Mutations in a nanobody designed against a bacterial tetratricopeptide repeat protein

The target is a bacterial tetratricopeptide repeat protein with the sequence: MTGQDFRQLVRQGIAAADQGNTLDALLHLETAARLGSTPTLASYLGYCLARERQEFKEAASLCRQALTKEPEKAIHYLNLGRVFLAAGEKRLAVNAFQQGLKRERHRLILEELKRLGIRRRPVVPPLSRSHPVNKYLGLAFTRLRMR

The starting nanobody, numbered sequentially along its chain, is: QVQLVESGGGLVQAGGSLRLSCAVSGRNTSRYTAGWFRQAPGKEREFVAGISLRYGFTYVADSAKGRFTISRDNAKNSVYLQMDSLKPEDTALYYCAAMGNSLYDDYTDESFYDYWGQGTQVTVSS

Backbone model:
Amino acid sequence: MTGQDFRQLVRQGIAAADQGNTLDALLHLETAARLGSTPTLASYLGYCLARERQEFKEAASLCRQALTKEPEKAIHYLNLGRVFLAAGEKRLAVNAFQQGLKRERHRLILEELKRLGIRRRPVVPPLSRSHPVNKYLGLAFTRLRMR
Amino acid sequence: QVQLVESGGGLVQAGGSLRLSCAVSGRNTSRYTAGWFRQAPGKEREFVAGISLRYGFTYVADSAKGRFTISRDNAKNSVYLQMDSLKPEDTALYYCAAMGNSLYDDYTDESFYDYWGQGTQVTVSS
């Protein structure tokens, strides 16, 4: 197995995931994970684990690990937001999507926000105001740090 | 519950190498992230490296990048920290720790790690 095999598996997994075929994506991405690790592999693997196996906590952790290495890439925020949606955490998902749009314009994030009913709001200016999601996220961080 | 036992610490000359081991036991250990932390005298404990036990994704602090490698051997339920090009400032008590995953976690923040070993001393002489 070569580095070219790893890249091909990741590309196949991403393509399947973007088409909504998360079962096929998971199969490719888990195979790739035996060969290597990259931030893109981690965040997509997280999304697919959330959808196919309801492993929401591990999935979120994988997406955040990708964000630690590549905080500027909107794709990791898309995947994290989708993990939160699968977990039933709509407010967290909206916050993740909006954080992703602060980094770069991303079509799939815009589509997710539209599906959630955010299609009337300008993407940038509402994110700069005191948003209920920001208050919610701050509270969650405080509770986690008190461990 | 998870138990962690470190080994492999000792005295080494600057520029040398040392390999730390952490034996991980308990139920469902593959669902954890394992991390190495260190505490030098008079300093706060700091993150060194971490690894997802299920998928092997690794994370290394900037101070150790390029010199330290974290790895795992699931057949032996063990995590390893290979430390190369050691410097006197690497002198510290090294801890192995494990965290369960959560919707909100930070693998570099020790407060998320629920299980800790006793530590193994690494001393690097000039």

All structures and binding outcomes described here are computational predictions, not measurements.

Trial 1 makes S52T in CDR2 of the binder, where S52 has no steady contact with the target. Given this mutation, the model expects improved binding. T52 only grazes target Q65, but salt bridges appear from binder R31 to target E55 and from binder R54 to target E30. The benefit may therefore be indirect, with the branched threonine adjusting the loop. This design becomes the parent, on which further mutations are made.

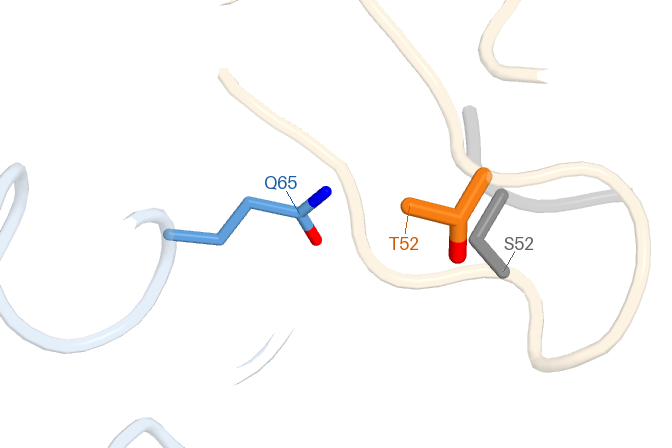
S52T near target Q65, with the old side chain in gray, the new one in orange and target residues in blue. In every panel, a dashed line is a polar contact in that particular model; the text goes by what most predictions agree on, which may be fewer bonds.

Trial 2 combines T52K, Y59L and Y104F. In the parent, T52 grazes target Q65, Y59 hydrogen-bonds to Q65 and lies against target K69, and Y104 in CDR3 brushes target R64. In comparison to the parent, this binder shows a predicted gain in affinity. K52 hydrogen-bonds to target S61 and stretches along S61, L62 and Q65. L59 rests on target T68 and K69, and F104 meets the hydrophobic target residues L92 and F141. Lysine's reach and the added nonpolar packing could both help, though this trial cannot separate them. All three mutations are carried forward.

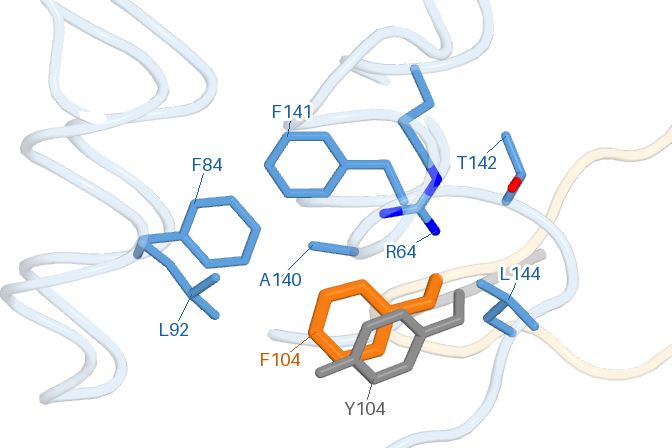
Y104F with nearby target residues, including R64, F84, L92 and F141.

Trial 3 makes D105G in CDR3. D105 hydrogen-bonds to target S61 and holds target R64 through a salt bridge and a backbone hydrogen bond. The variant is computed to bind more loosely than the parent. G105 keeps only a faint contact with R64, and binder N101 also loses its hydrogen bond to target S61. Glycine has no carboxylate to offer this polar patch and may loosen the loop as well. D105 stays.

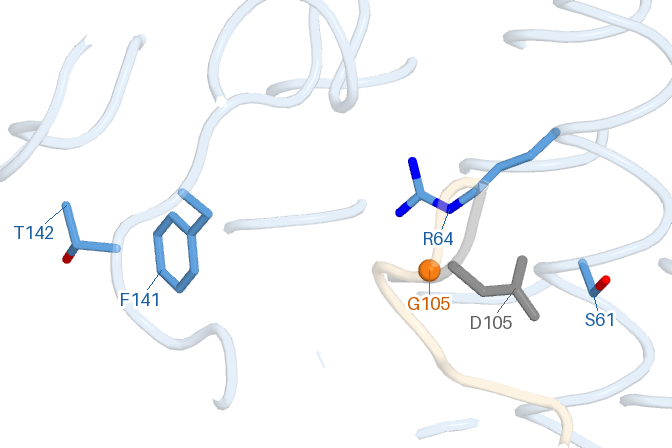
D105G with target S61, R64, F141 and T142.

Trial 4 combines F57I and L59F in CDR2 with E110P in CDR3. F57 nestles among target S37, L41, A42, L45 and L62, L59 lies on target T68 and K69, and E110 has no lasting contact. According to the model, this mutant should bind less avidly than the parent. The pose shifts: I57 keeps the three target leucines but loses S37 and A42, F59 moves to target Q65, and P110 remains unengaged. Binder Y55 also loses its hydrogen bond to target E30. Poorer filling of the hydrophobic patch is plausible, but no single mutation can be blamed, and none is kept.

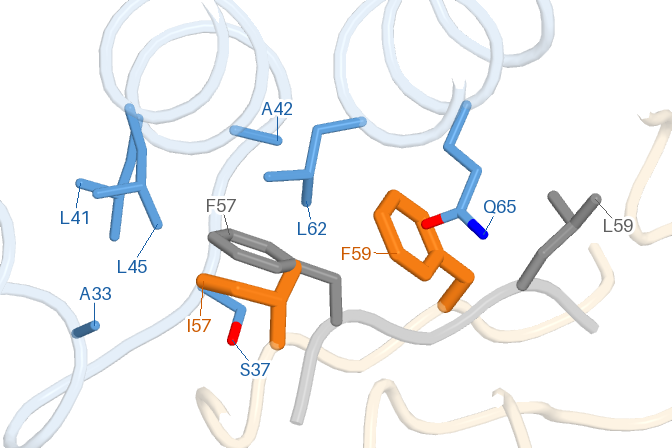
F57I and L59F with nearby target residues, including L41, L45, L62 and Q65.

Trial 5 makes F57Y, adding a hydroxyl to the ring that sits among target S37, L41, A42, L45 and L62. The binder bearing it underperforms the parent by a wide margin in the prediction. No reliable pose emerges, so its contacts are uncertain. This largely nonpolar site probably lacks the room or the hydrogen-bonding partner that a hydroxyl needs. F57 is retained.

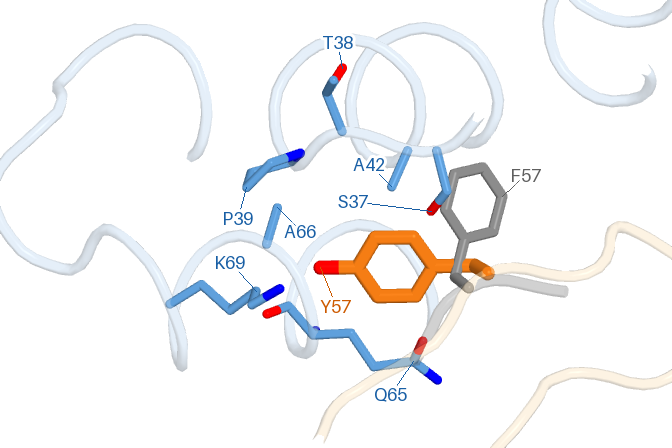
F57Y with nearby target residues, including S37, A42, Q65 and K69.

Trial 6 combines L59F, D105G and S111K. L59 contacts target T68 and K69, D105 bonds to target S61 and R64, and S111 in CDR3 makes no steady contact. Should these mutations be made, recognition of the target is expected to deteriorate. F59 again turns to target Q65, G105 just brushes R64, and K111 finds no partner. Binder K52 and N101 form new bonds to target E58, evidently without making up the deficit. D105G is unfavorable alone and could suffice to explain the result. The parent is unchanged.

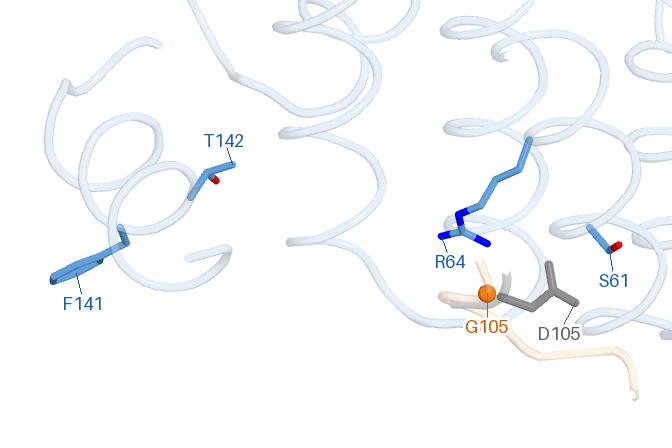
D105G with target S61, R64, F141 and T142.

Trial 7 makes K52T, restoring threonine where lysine hydrogen-bonds to target S61 and runs along L62 and Q65. Given this reversion, the model expects diminished binding. T52 once more only grazes Q65. This isolates one mutation from trial 2 and suggests that lysine contributes in its own right, its long chain and terminal amine reaching a target helix that threonine can scarcely touch. K52 stays.

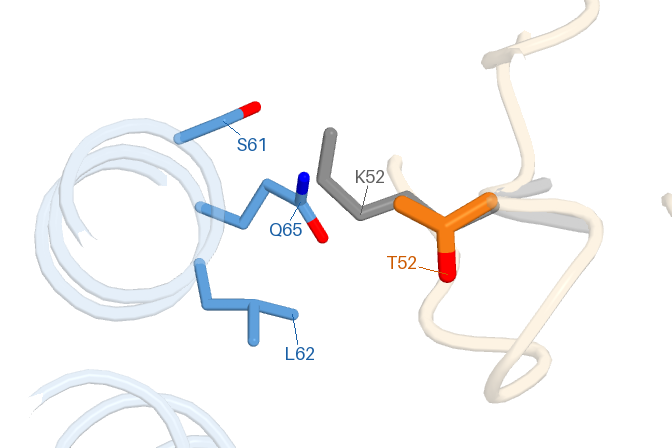
K52T with target S61, L62 and Q65.

Trial 8 makes Y107P in CDR3, where the tyrosine lies against target Q65 and hydrogen-bonds to it. Relative to the parent, the binder shows a gain in computed affinity. P107 has no steady target contact, and other interactions disappear, including the salt bridge from binder R31 to target E55 and the backbone hydrogen bond from binder D105 to target R64. The contacts do not explain the gain, although proline may stiffen the loop in a useful shape. This design becomes the parent.

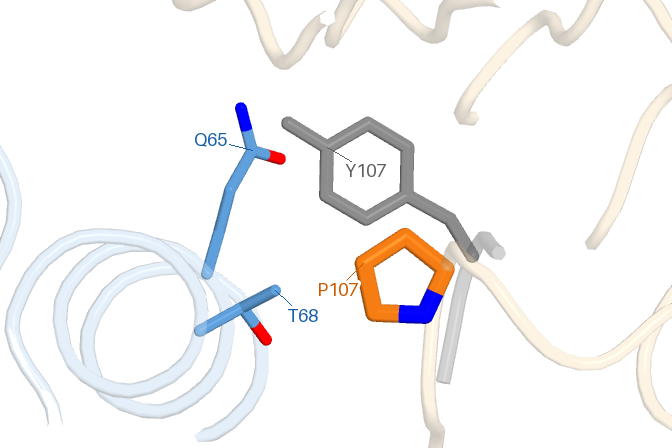
Y107P with target Q65 and T68.

Trial 9 makes N101K in CDR3. N101 sits against target S61 and hydrogen-bonds to it. The variant is predicted to bind far more loosely than the parent, and the model cannot place it with confidence. Lysine may be too long for a spot that suits a compact amide, and it would bring another positive charge close to binder K52, which also bonds to S61. N101 is retained.

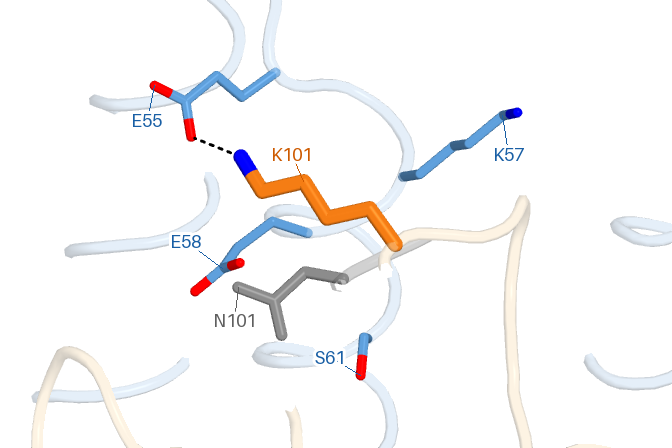
N101K with target E55, K57, E58 and S61.

Trial 10 makes Y55Q in CDR2. Y55 hydrogen-bonds to target E30 and rests its ring on target L45 and L49. By prediction, the mutant should bind much less avidly than the parent. Its pose is uncertain. Glutamine can form hydrogen bonds, but it probably cannot both cover the leucines and reach the glutamate as tyrosine does. Y55 stays.

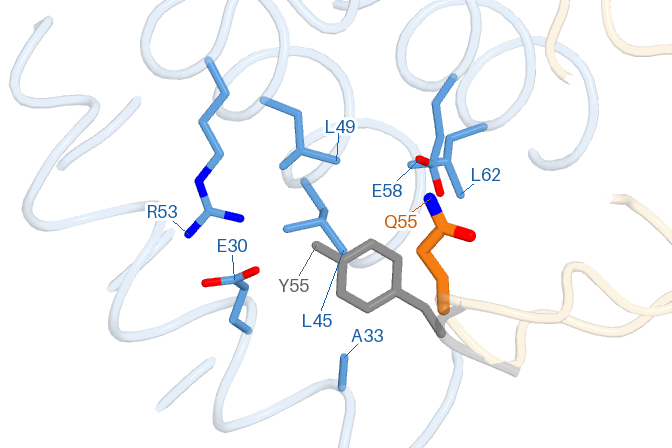
Y55Q laid onto the parent's pose, with target residues including E30, L45 and L49.

Trial 11 combines Y55W, L59P and L103Y. Y55 engages target E30, L45 and L49, and L59 lies along target Q65, T68 and K69. L103 in CDR3 contacts target F56 and makes a backbone hydrogen bond to target R64. The binder bearing these mutations falls far short of the parent in modelled binding and has no dependable pose. The larger rings may crowd their sites, and proline may distort the binder's backbone, but the effects cannot be told apart. None is kept.

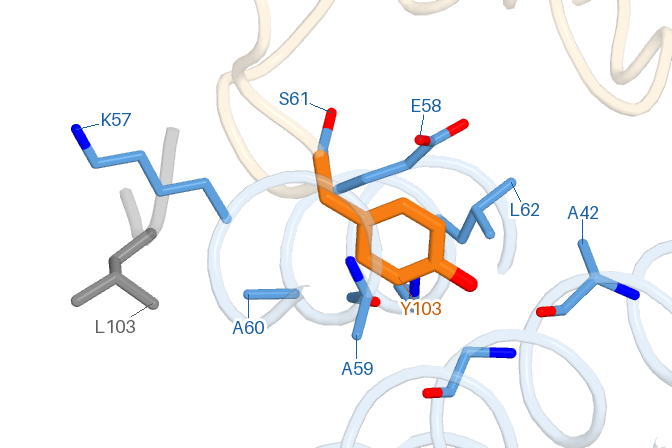
L103Y laid onto the parent's pose, with target residues including K57, A60, S61 and L62.

Trial 12 combines R54W, F57Y and S102T. R54 in CDR2 forms salt bridges with target E55 and E58, despite the like charge of target R53 nearby. F57 fills the patch around target L41, L45 and L62, while S102 in CDR3 lightly touches target K57, A60 and S61. With these mutations, recognition is expected to deteriorate sharply. The model settles on no trustworthy pose. F57Y does as much alone, so little is learned about the other two, although tryptophan cannot form arginine's salt bridges. The parent stands.

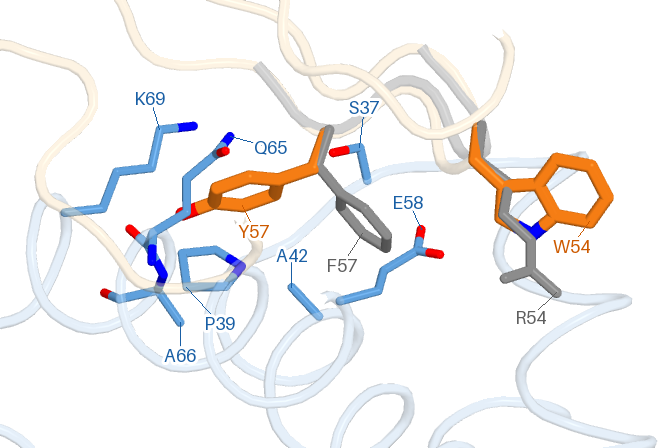
F57Y and R54W laid onto the parent's pose, with target residues including S37, A42, E58 and Q65.

Trial 13 combines R54H, Y55W and N101Y. R54 pairs with target E55 and E58, Y55 engages target E30, L45 and L49, and N101 bonds to target S61. Given these mutations, the model expects greatly diminished binding, and the pose cannot be established. Histidine is shorter than arginine and mostly uncharged, tryptophan lacks tyrosine's hydroxyl, and tyrosine is much bulkier than asparagine. Any of these differences could be responsible, and all three mutations are dropped.

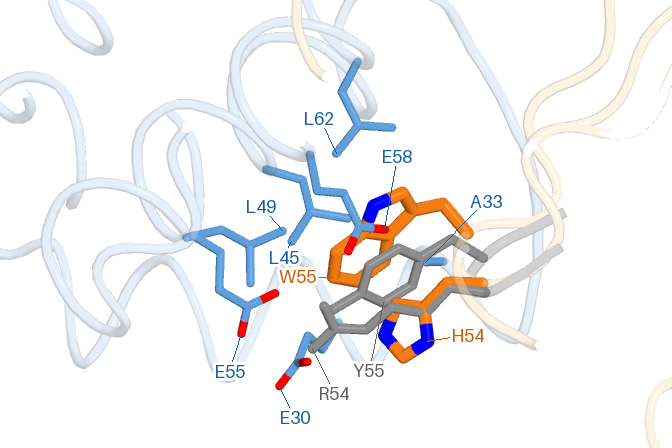
Y55W and R54H laid onto the parent's pose, with target residues including E30, L45, L49, E55 and E58.

Trial 14 makes G56N in CDR2, where glycine only skims target S37. Compared with the parent, this binder shows a large predicted loss of affinity. N56 skims S37 too, while binder K52 loses its packing against target S61 and binder T58 its backbone hydrogen bond to target Q65. These modest changes hardly explain so large a loss. Glycine may permit a tight turn that positions binder Y55 and F57 on either side of it. G56 is retained.

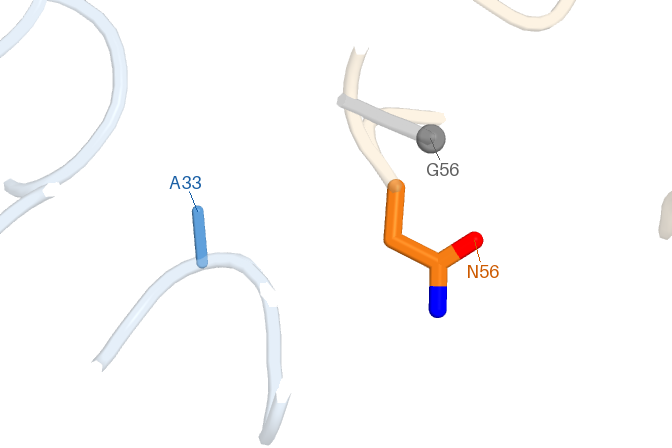
G56N with target A33.

Trial 15 makes R54G, removing the side chain that pairs with target E55 and E58. The variant is computed to bind far more loosely than the parent. G54 has no steady contact, and the backbone hydrogen bond from binder T58 to target Q65 is lost. The two salt bridges apparently outweigh any repulsion from target R53, though glycine's flexibility may add to the cost. R54 stays.

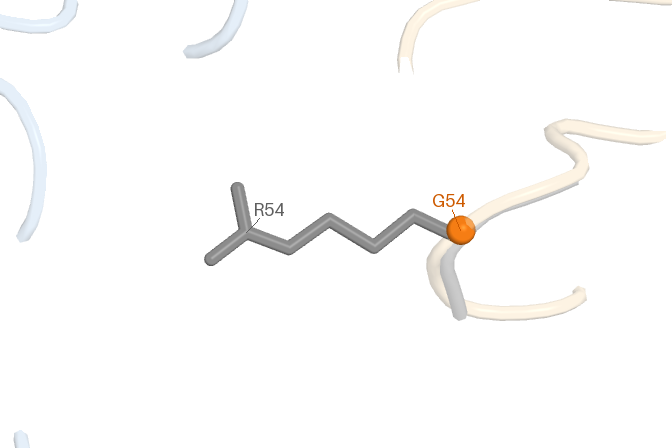
R54G with the parent laid onto the variant's pose, where no target residue is close enough to be drawn.

Trial 16 makes S102N, at a serine that lightly touches target K57, A60 and S61. The model indicates that this mutant should bind less avidly than the parent. N102 makes the same faint contacts, and binder L103 gains packing against target K57. The contacts give no clear reason, but the larger amide may fit less comfortably while adding no hydrogen bond. S102 is retained.

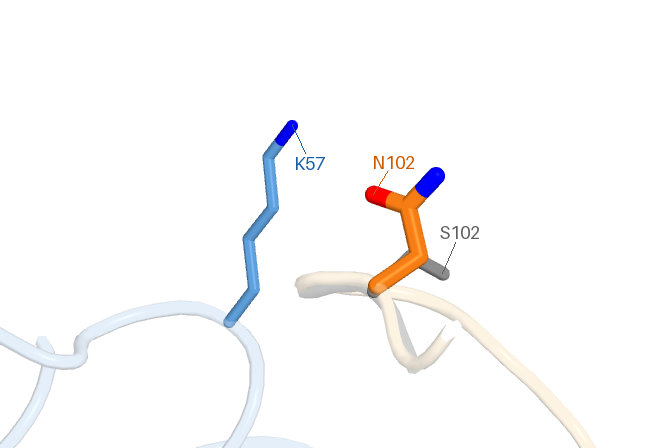
S102N with target K57.

Trial 17 makes F57L. F57 contacts target S37, L41, A42, L45 and L62, and its backbone hydrogen-bonds to target Q65. The binder bearing leucine is predicted to underperform the parent substantially. L57 lies against target A33, S37, L41 and A42, having lost L45, L62 and the bond to Q65. Hydrophobicity alone seems insufficient here, as the site appears to need the span and flat shape of a phenyl ring. F57 stays.

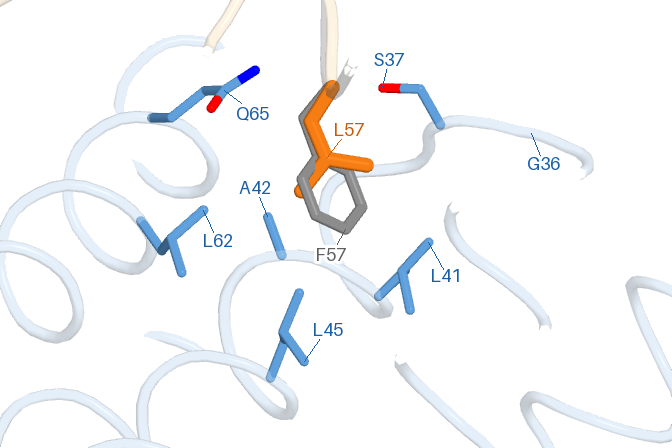
F57L with the parent laid onto the variant's pose, showing target residues including L41, A42, L45 and L62.

Trial 18 makes S102R, again replacing the serine that brushes target K57, A60 and S61. Should this mutation be made, recognition is predicted to deteriorate. R102 gains no firmer contact, and binder T58 loses its backbone hydrogen bond to target Q65. A positive charge beside target K57 may be unwelcome, but neutral asparagine also fares worse, so a preference for a small residue better fits both results. The mutation is not kept.

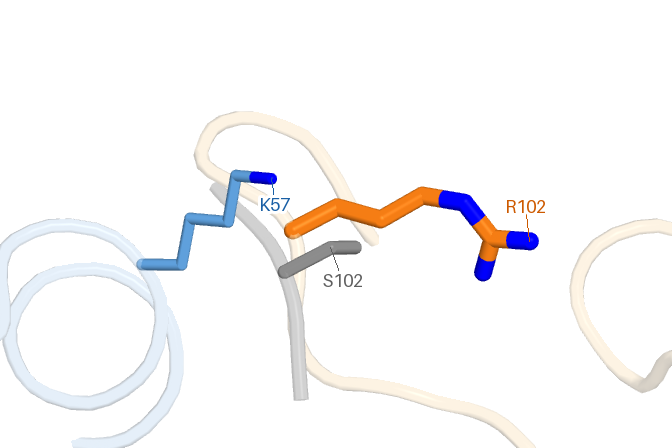
S102R with target K57.

The best design overall is that of trial 8, which differs from the start by S52K, Y59L, Y104F and Y107P. It is predicted to bind far better than the starting nanobody, with a confidently modelled interface. Its sequence is: QVQLVESGGGLVQAGGSLRLSCAVSGRNTSRYTAGWFRQAPGKEREFVAGIKLRYGFTLVADSAKGRFTISRDNAKNSVYLQMDSLKPEDTALYYCAAMGNSLFDDPTDESFYDYWGQGTQVTVSS

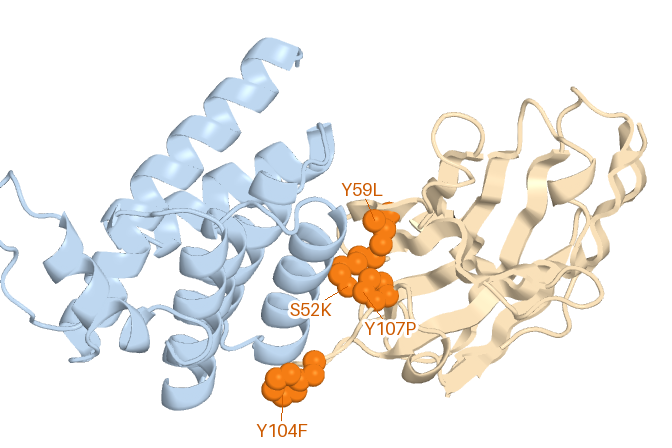
The final complex, with the target in pale blue, the binder in pale orange and side chains that differ from the start as orange spheres.

Against this target, the predictions favor a CDR2 that covers a hydrophobic helical patch and bonds to its polar rim. Binder F57 fills the space among target L41, A42, L45 and L62, where both tyrosine and leucine are strongly disfavored. Binder Y55 supplies a ring for target L45 and L49 and a hydroxyl for E30, with glycine preferred at binder position 56. Long basic side chains suit binder position 54, opposite target E55 and E58, and binder position 52, which reaches target S61, L62 and Q65.

In CDR3, the predictions favor the compact polar residues N101 and D105 facing target S61, a small serine at 102, and proline over tyrosine at 107. Binder L59, L103 and F104 add packing against target T68 and K69, F56, and L92 respectively, although none is tested alone. The model argues against stripping the charged side chains from binder positions 54 and 105, enlarging 56, 101 or 102, and altering the aromatic residues at 55 and 57.